Scientist: The site on our target, a PEP-CTERM motif-containing protein, mixes greasy side chains with polar groups across strands and loops. How does a binder cover the former without stranding the latter away from water?

The target is MHRTKLLLLVPMLVGYMSSASAVGPGYLGNLSGNTYSIGHTFSALAHDSPFVDTYIFDIAPQSVTVGTTVTINLDMPFFPRPQFELLNMSIKFTDATGATIYDTDNQSNAADYTLAVSATLPAALGYKFVVAGDVTGNLGGSYGGVLQALPVPEPETHTMVLAGLCLIGTIWRRCKNAAWA

The starting 75-residue minibinder is SDPDRETLAKQKIKTKDGKIEVEVEAFLKDGNYYFELEMEIDGHTEAEAVKPKSKELAEQQFQGFADSLAKLFSQ

Computed backbone of the complex, before any changes:
Amino acid sequence: MHRTKLLLLVPMLVGYMSSASAVGPGYLGNLSGNTYSIGHTFSALAHDSPFVDTYIFDIAPQSVTVGTTVTINLDMPFFPRPQFELLNMSIKFTDATGATIYDTDNQSNAADYTLAVSATLPAALGYKFVVAGDVTGNLGGSYGGVLQALPVPEPETHTMVLAGLCLIGTIWRRCKNAAWA
Amino acid sequence: SDPDRETLAKQKIKTKDGKIEVEVEAFLKDGNYYFELEMEIDGHTEAEAVKPKSKELAEQQFQGFADSLAKLFSQ
């Protein structure tokens, strides 16, 4: 499992923060070529309760898919208990049934605020990004995050053949290095 | 009001009764990007920050936090 957040460089906002509102758990549709800000704020009523938030999405075409979460836990010394806190957070990408786990990340301690997972996902319906944890803050807690999928070329035999012909220096120098239309 | 801080995005959210105030901010300081949550409850204020590796991550995490907080702590 690799924790490097490889594709953070994609500007999700063009111009200024024209606000794609953050989305909560539920069905997002086709994630390929899109970036969603996600999040969930839990109220005081959720105190001492576990949670499982499921974000469901489709991939078409095959994409490098990234999911991140951030939580910030506040220790307010005036109060005897944490006021705003999520603990034991985990995130993962799964298939539609939950049986195949493509990547997972877990909060290692209360100060481990940022989790990230990534996977190259073939085209299919019903993938899941699952955010789980415990609401431990007296007033609740919150996480924010990002789900993004960037289409990638599939390795195809035809693409390799075209690249090979170009490399052999055939008259077919019109080959576009797998940039076929 | 940190004069060395360049704000990338900021939102302040206050509960209807005024007892809780939350502020989220994405900012640049000393070449580092930050995402900060500040909360004031009944006159007591604390803040904590994380250091995302890039501007884009800081802004994206701000967006998710700010929108979800606003939905809960309506103004």

Colleague: We can compare variants. Every structure and binding effect here is computed, not measured.

Scientist: Suppose the binder carries H44→N + F65→S. Is it a poorer binder?

Colleague: Yes, it is predicted to be poorer. Strand residue H44 originally meets target F78 and F79, while helix residue F65 covers target V70, T71 and S142 through G144. The variant has no reliable pose, and either lost ring could be responsible.

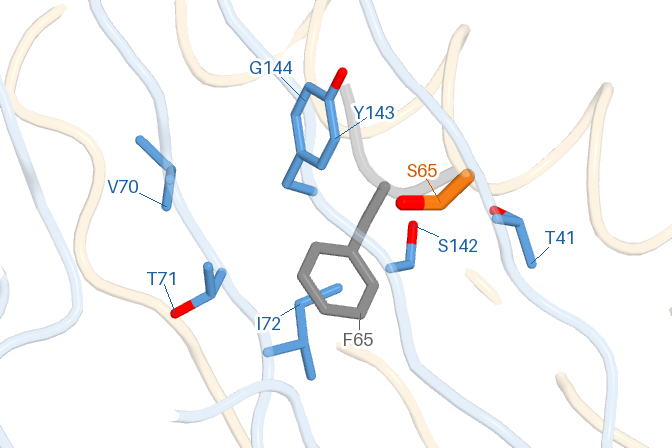
Binder F65→S near target V70 and Y143, with the old side chain gray, the new orange and target residues blue. In every panel, a dashed line is a polar contact in that particular model; the text follows the consensus of the predictions, so the two can differ.

Scientist: Could F65→A alone give a tighter hold?

Colleague: No, a looser predicted hold, again without a trustworthy pose. A methyl group probably cannot cover the ring's patch.

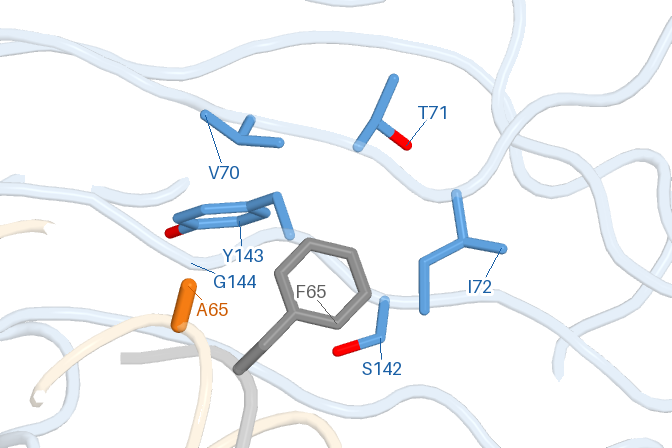
Binder F65→A beside target V70, Y143 and G144.

Scientist: How would F35→V + E56→Q change engagement?

Colleague: It greatly strengthens modelled engagement, giving our new working design. On the binder's third strand, F35 rests against target V70 and I72, whereas V35 only grazes I72. Helix position 56, previously without steady contact, brushes target M17. The pose shifts, perhaps helped by reduced bulk, but neither change is isolated.

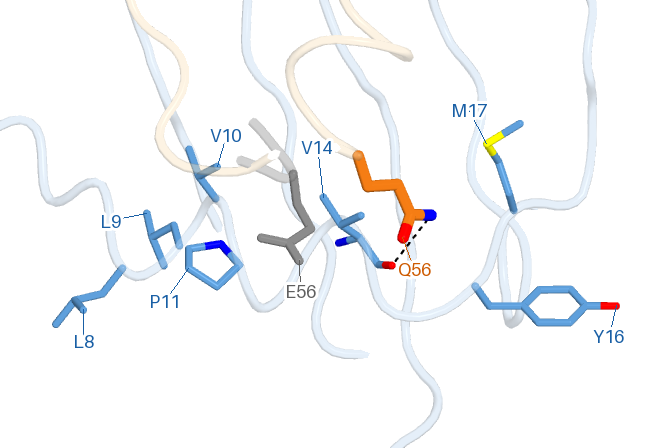
Binder E56→Q with target V14, Y16 and M17.

Scientist: If I drop I41→Y from the panel, am I missing a better binder?

Colleague: No, predicted binding declines sharply. Strand residue I41 nestles among target M76, F79, Q83 and L139. With tyrosine, no dependable pose emerges, so the ring may fit poorly in this particular design.

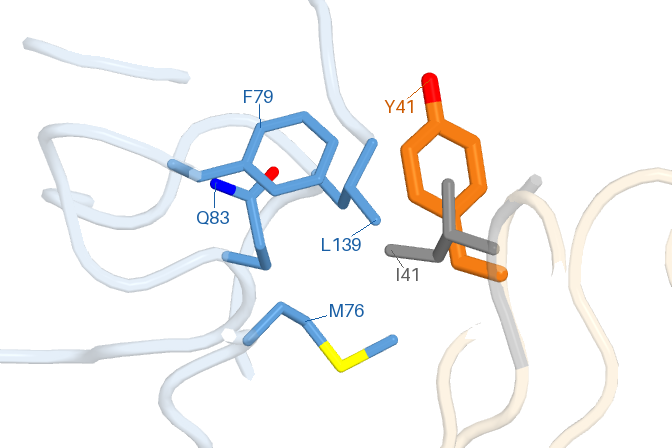
Binder I41→Y among target M76, F79, Q83 and L139.

Scientist: E46→S + Q61→T: keep or toss?

Colleague: Keep both; predicted binding improves. Strand residue E46 lies against target M76 and P77; serine retains M76 and hydrogen-bonds to the target's D75 backbone. Helix position 61 trades target V70 for W180. A small, neutral hydroxyl may suit that acid-bearing loop, though either change could drive the gain.

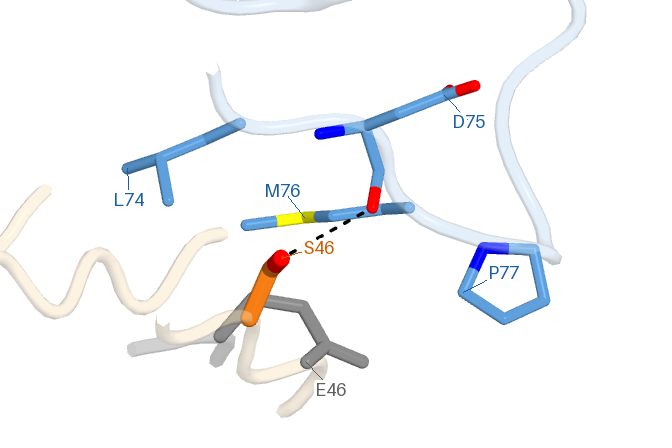
Binder E46→S beside target D75, M76 and P77.

Scientist: Suppose we add A47→I + Q56→I. Does binding suffer?

Colleague: Yes, severely in the prediction. Light touches from binder A47 to target L74, and binder Q56 to target T35 and Q148, disappear. The pose shifts, and binder I41 loses target F79 and Q83, suggesting disruption beyond the changed positions.

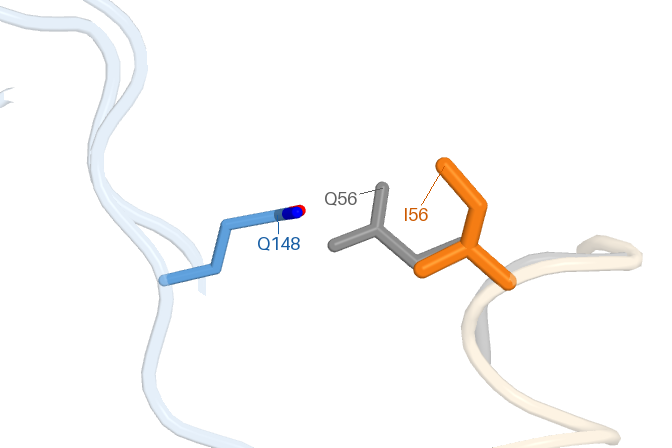
Binder Q56→I near target Q148, with the old binder overlaid on the new pose.

Scientist: Could A47→E tighten the hold?

Colleague: No, the computed hold stays similar, so alanine remains. Either residue only skims target L74, which may explain this strand position's tolerance of charge.

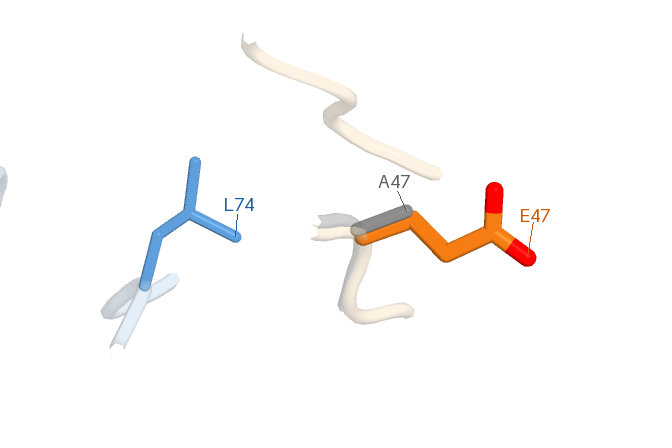
Binder A47→E beside target L74.

Scientist: What does P52→V do to engagement?

Colleague: It strengthens predicted engagement and joins the working design. The loop proline leans on target W180; valine instead brushes target V70. Binder M39 gains target Q83 and L139, although other contacts are lost. Releasing proline's backbone constraint may let the neighbouring strands settle better.

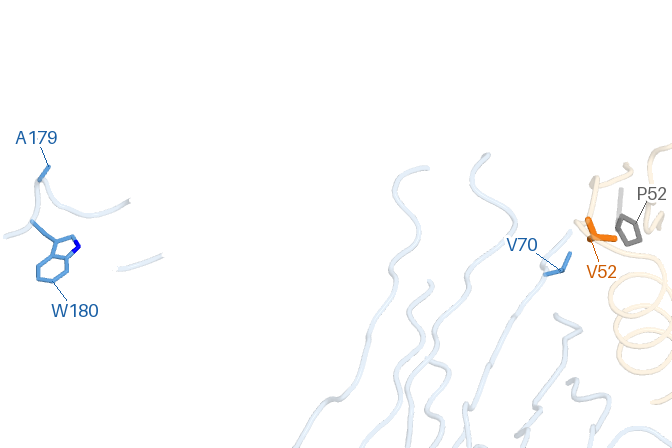
Binder P52→V with target V70, A179 and W180.

Scientist: Would skipping E48→D mean missing a better binder?

Colleague: No, it is expected to bind about the same, so E48 stays. Glutamate reaches from its strand to target I72 and Y113. The shorter aspartate loses I72 but adds a hydrogen bond to Y113, plausibly an even trade.

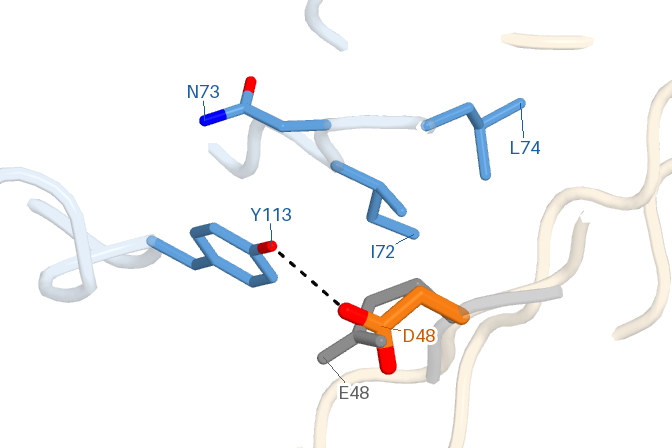
Binder E48→D near target I72 and Y113.

Scientist: F65→M + S68→N: keep or toss, binding-wise?

Colleague: Toss; modelled binding is much worse. Of the ring's broad target patch, methionine retains only I72. Helix position 68 stays against target H40 and T41, swapping a hydrogen bond with T41 for one with the G39 backbone. Given the alanine variant at 65, ring loss is the likelier cause.

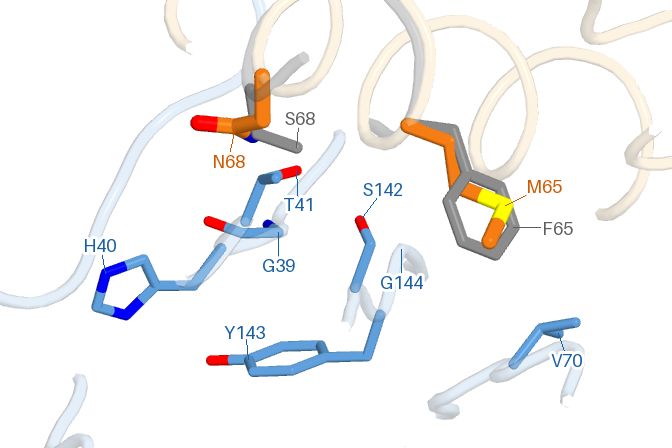
Binder F65→M + S68→N with target G39, T41, V70 and Y143.

Scientist: Suppose I41→W + L72→Q are present. Is the binder poorer?

Colleague: No, it is predicted to be about as good, and neither is adopted. Tryptophan keeps target M76, exchanging Q83 for F79 and L139. On the helix, glutamine preserves leucine's contacts with target T41 and S43 and hydrogen-bonds to the T41 backbone. Binder M39 loses contacts, perhaps offsetting these gains.

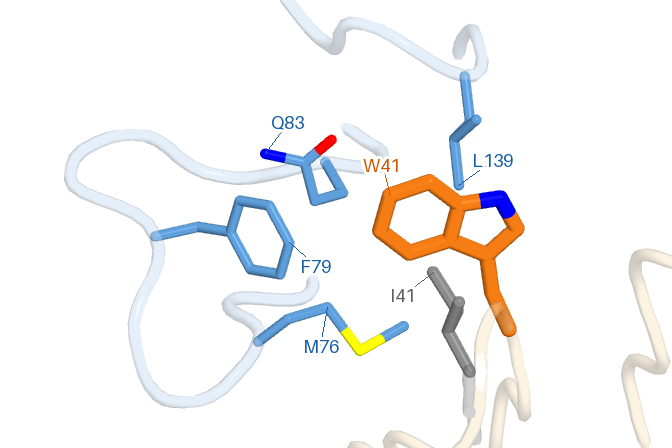
Binder I41→W among target M76, F79, Q83 and L139.

Scientist: Could E6→H + E59→S give a firmer grip?

Colleague: No, the predicted grip is similar, and the working design stands. Neither strand position 6 nor helix position 59 contacts the target consistently, before or after.

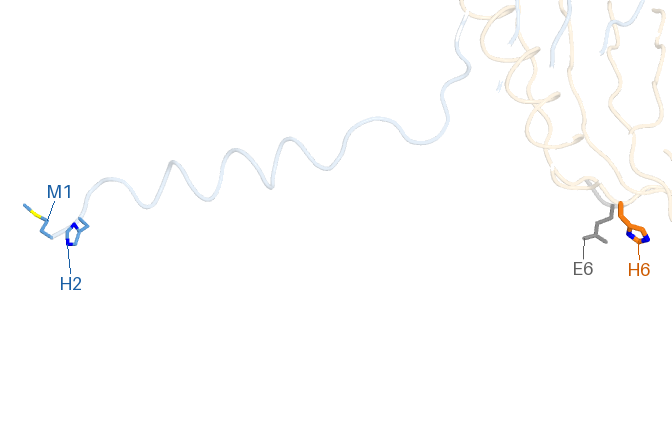
Binder E6→H with target M1 and H2.

Scientist: How would I41→Y + Q60→A affect engagement?

Colleague: Computed engagement is essentially unchanged, so neither carries forward. Tyrosine adds target F79 and L139 to isoleucine's M76 and Q83. Alanine loses the helix glutamine's packing on target T35 and V146 and its side-chain hydrogen bonding to S37, keeping the backbone link. Tyrosine's earlier penalty therefore seems to depend on the surrounding sequence.

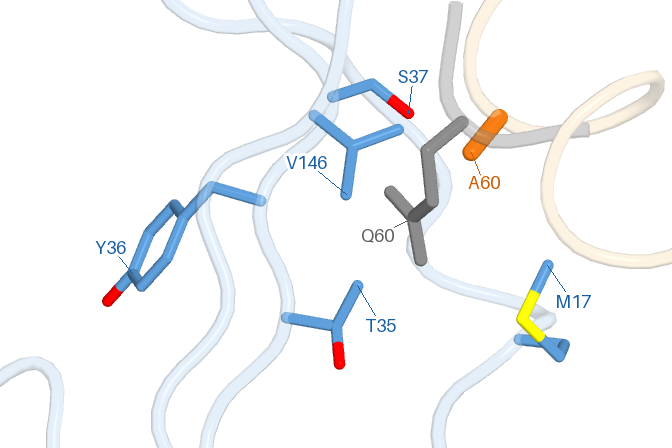
Binder Q60→A near target T35, S37 and V146.

Scientist: If I leave out T45→L + E59→N, do I miss a better binder?

Colleague: No, predicted binding falls steeply. Strand residue T45 grazes target M76 and P77; leucine instead brushes target Q148 in a different pose. Position 59 still has no steady partner. These slight contacts don't explain the rearrangement.

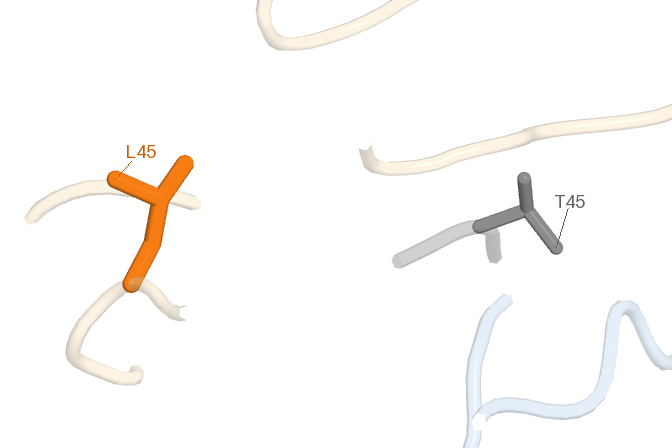
Binder T45→L, with the old binder overlaid on the new pose and no target residue close enough to draw.

Scientist: E6→T + F65→S: keep or toss?

Colleague: Toss; predicted binding worsens greatly. Position 6 remains without steady contact, while serine merely skims target T41 and S142 through G144. Losing phenylalanine's broad nonpolar face is again the probable cause.

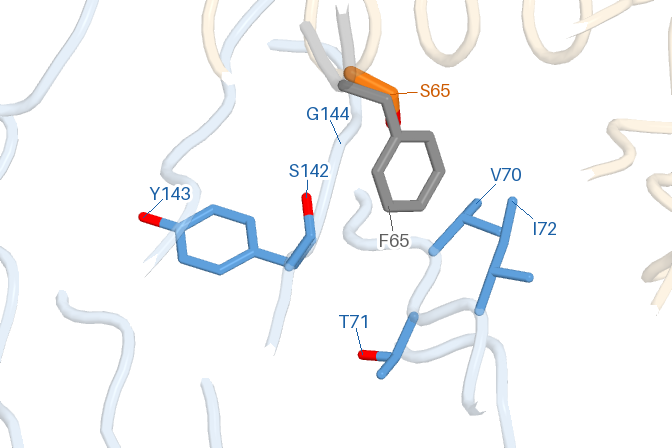
Binder F65→S beside target V70, I72 and Y143.

Scientist: Which design comes out best overall?

Colleague: The one carrying F35→V + E46→S + P52→V + E56→Q + Q61→T. It is predicted to bind far better than the start, with a confidently modelled interface.

Its sequence is SDPDRETLAKQKIKTKDGKIEVEVEAFLKDGNYYVELEMEIDGHTSAEAVKVKSKQLAEQTFQGFADSLAKLFSQ

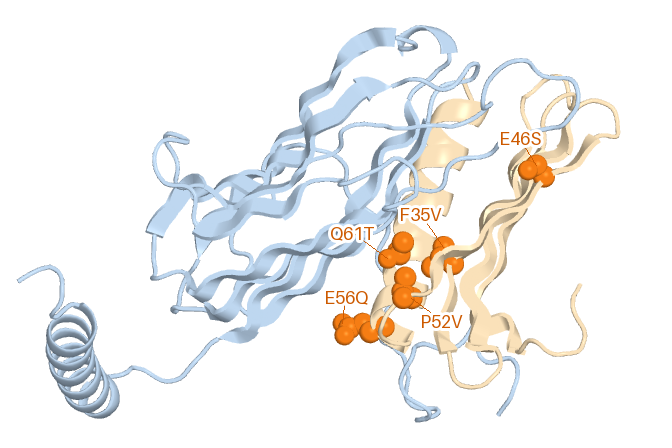
The final complex, with the target pale blue, the binder pale orange and side chains differing from the start as orange spheres.

Scientist: So what does this target want from a binder?

Colleague: Most clearly, the predictions favor phenylalanine at binder position 65, spread over target V70 through I72 and S142 through G144. Nonpolar binder residues L37, M39, I41 and V50 cover the greasy stretch from target V70 to M76. Polar binder residues supply hydrogen bonds: S46 to the target's D75 backbone, Q60 to target S37 and S68 to target T41.

They also favor valine over proline at binder position 52, and support V35 with Q56, and S46 with T61, only as pairs. Avoid small or flexible replacements for F65, and the pose-altering pairs I47 with I56 and L45 with N59. Aromatic residues at 41 are tolerated in some combinations but show no predicted advantage.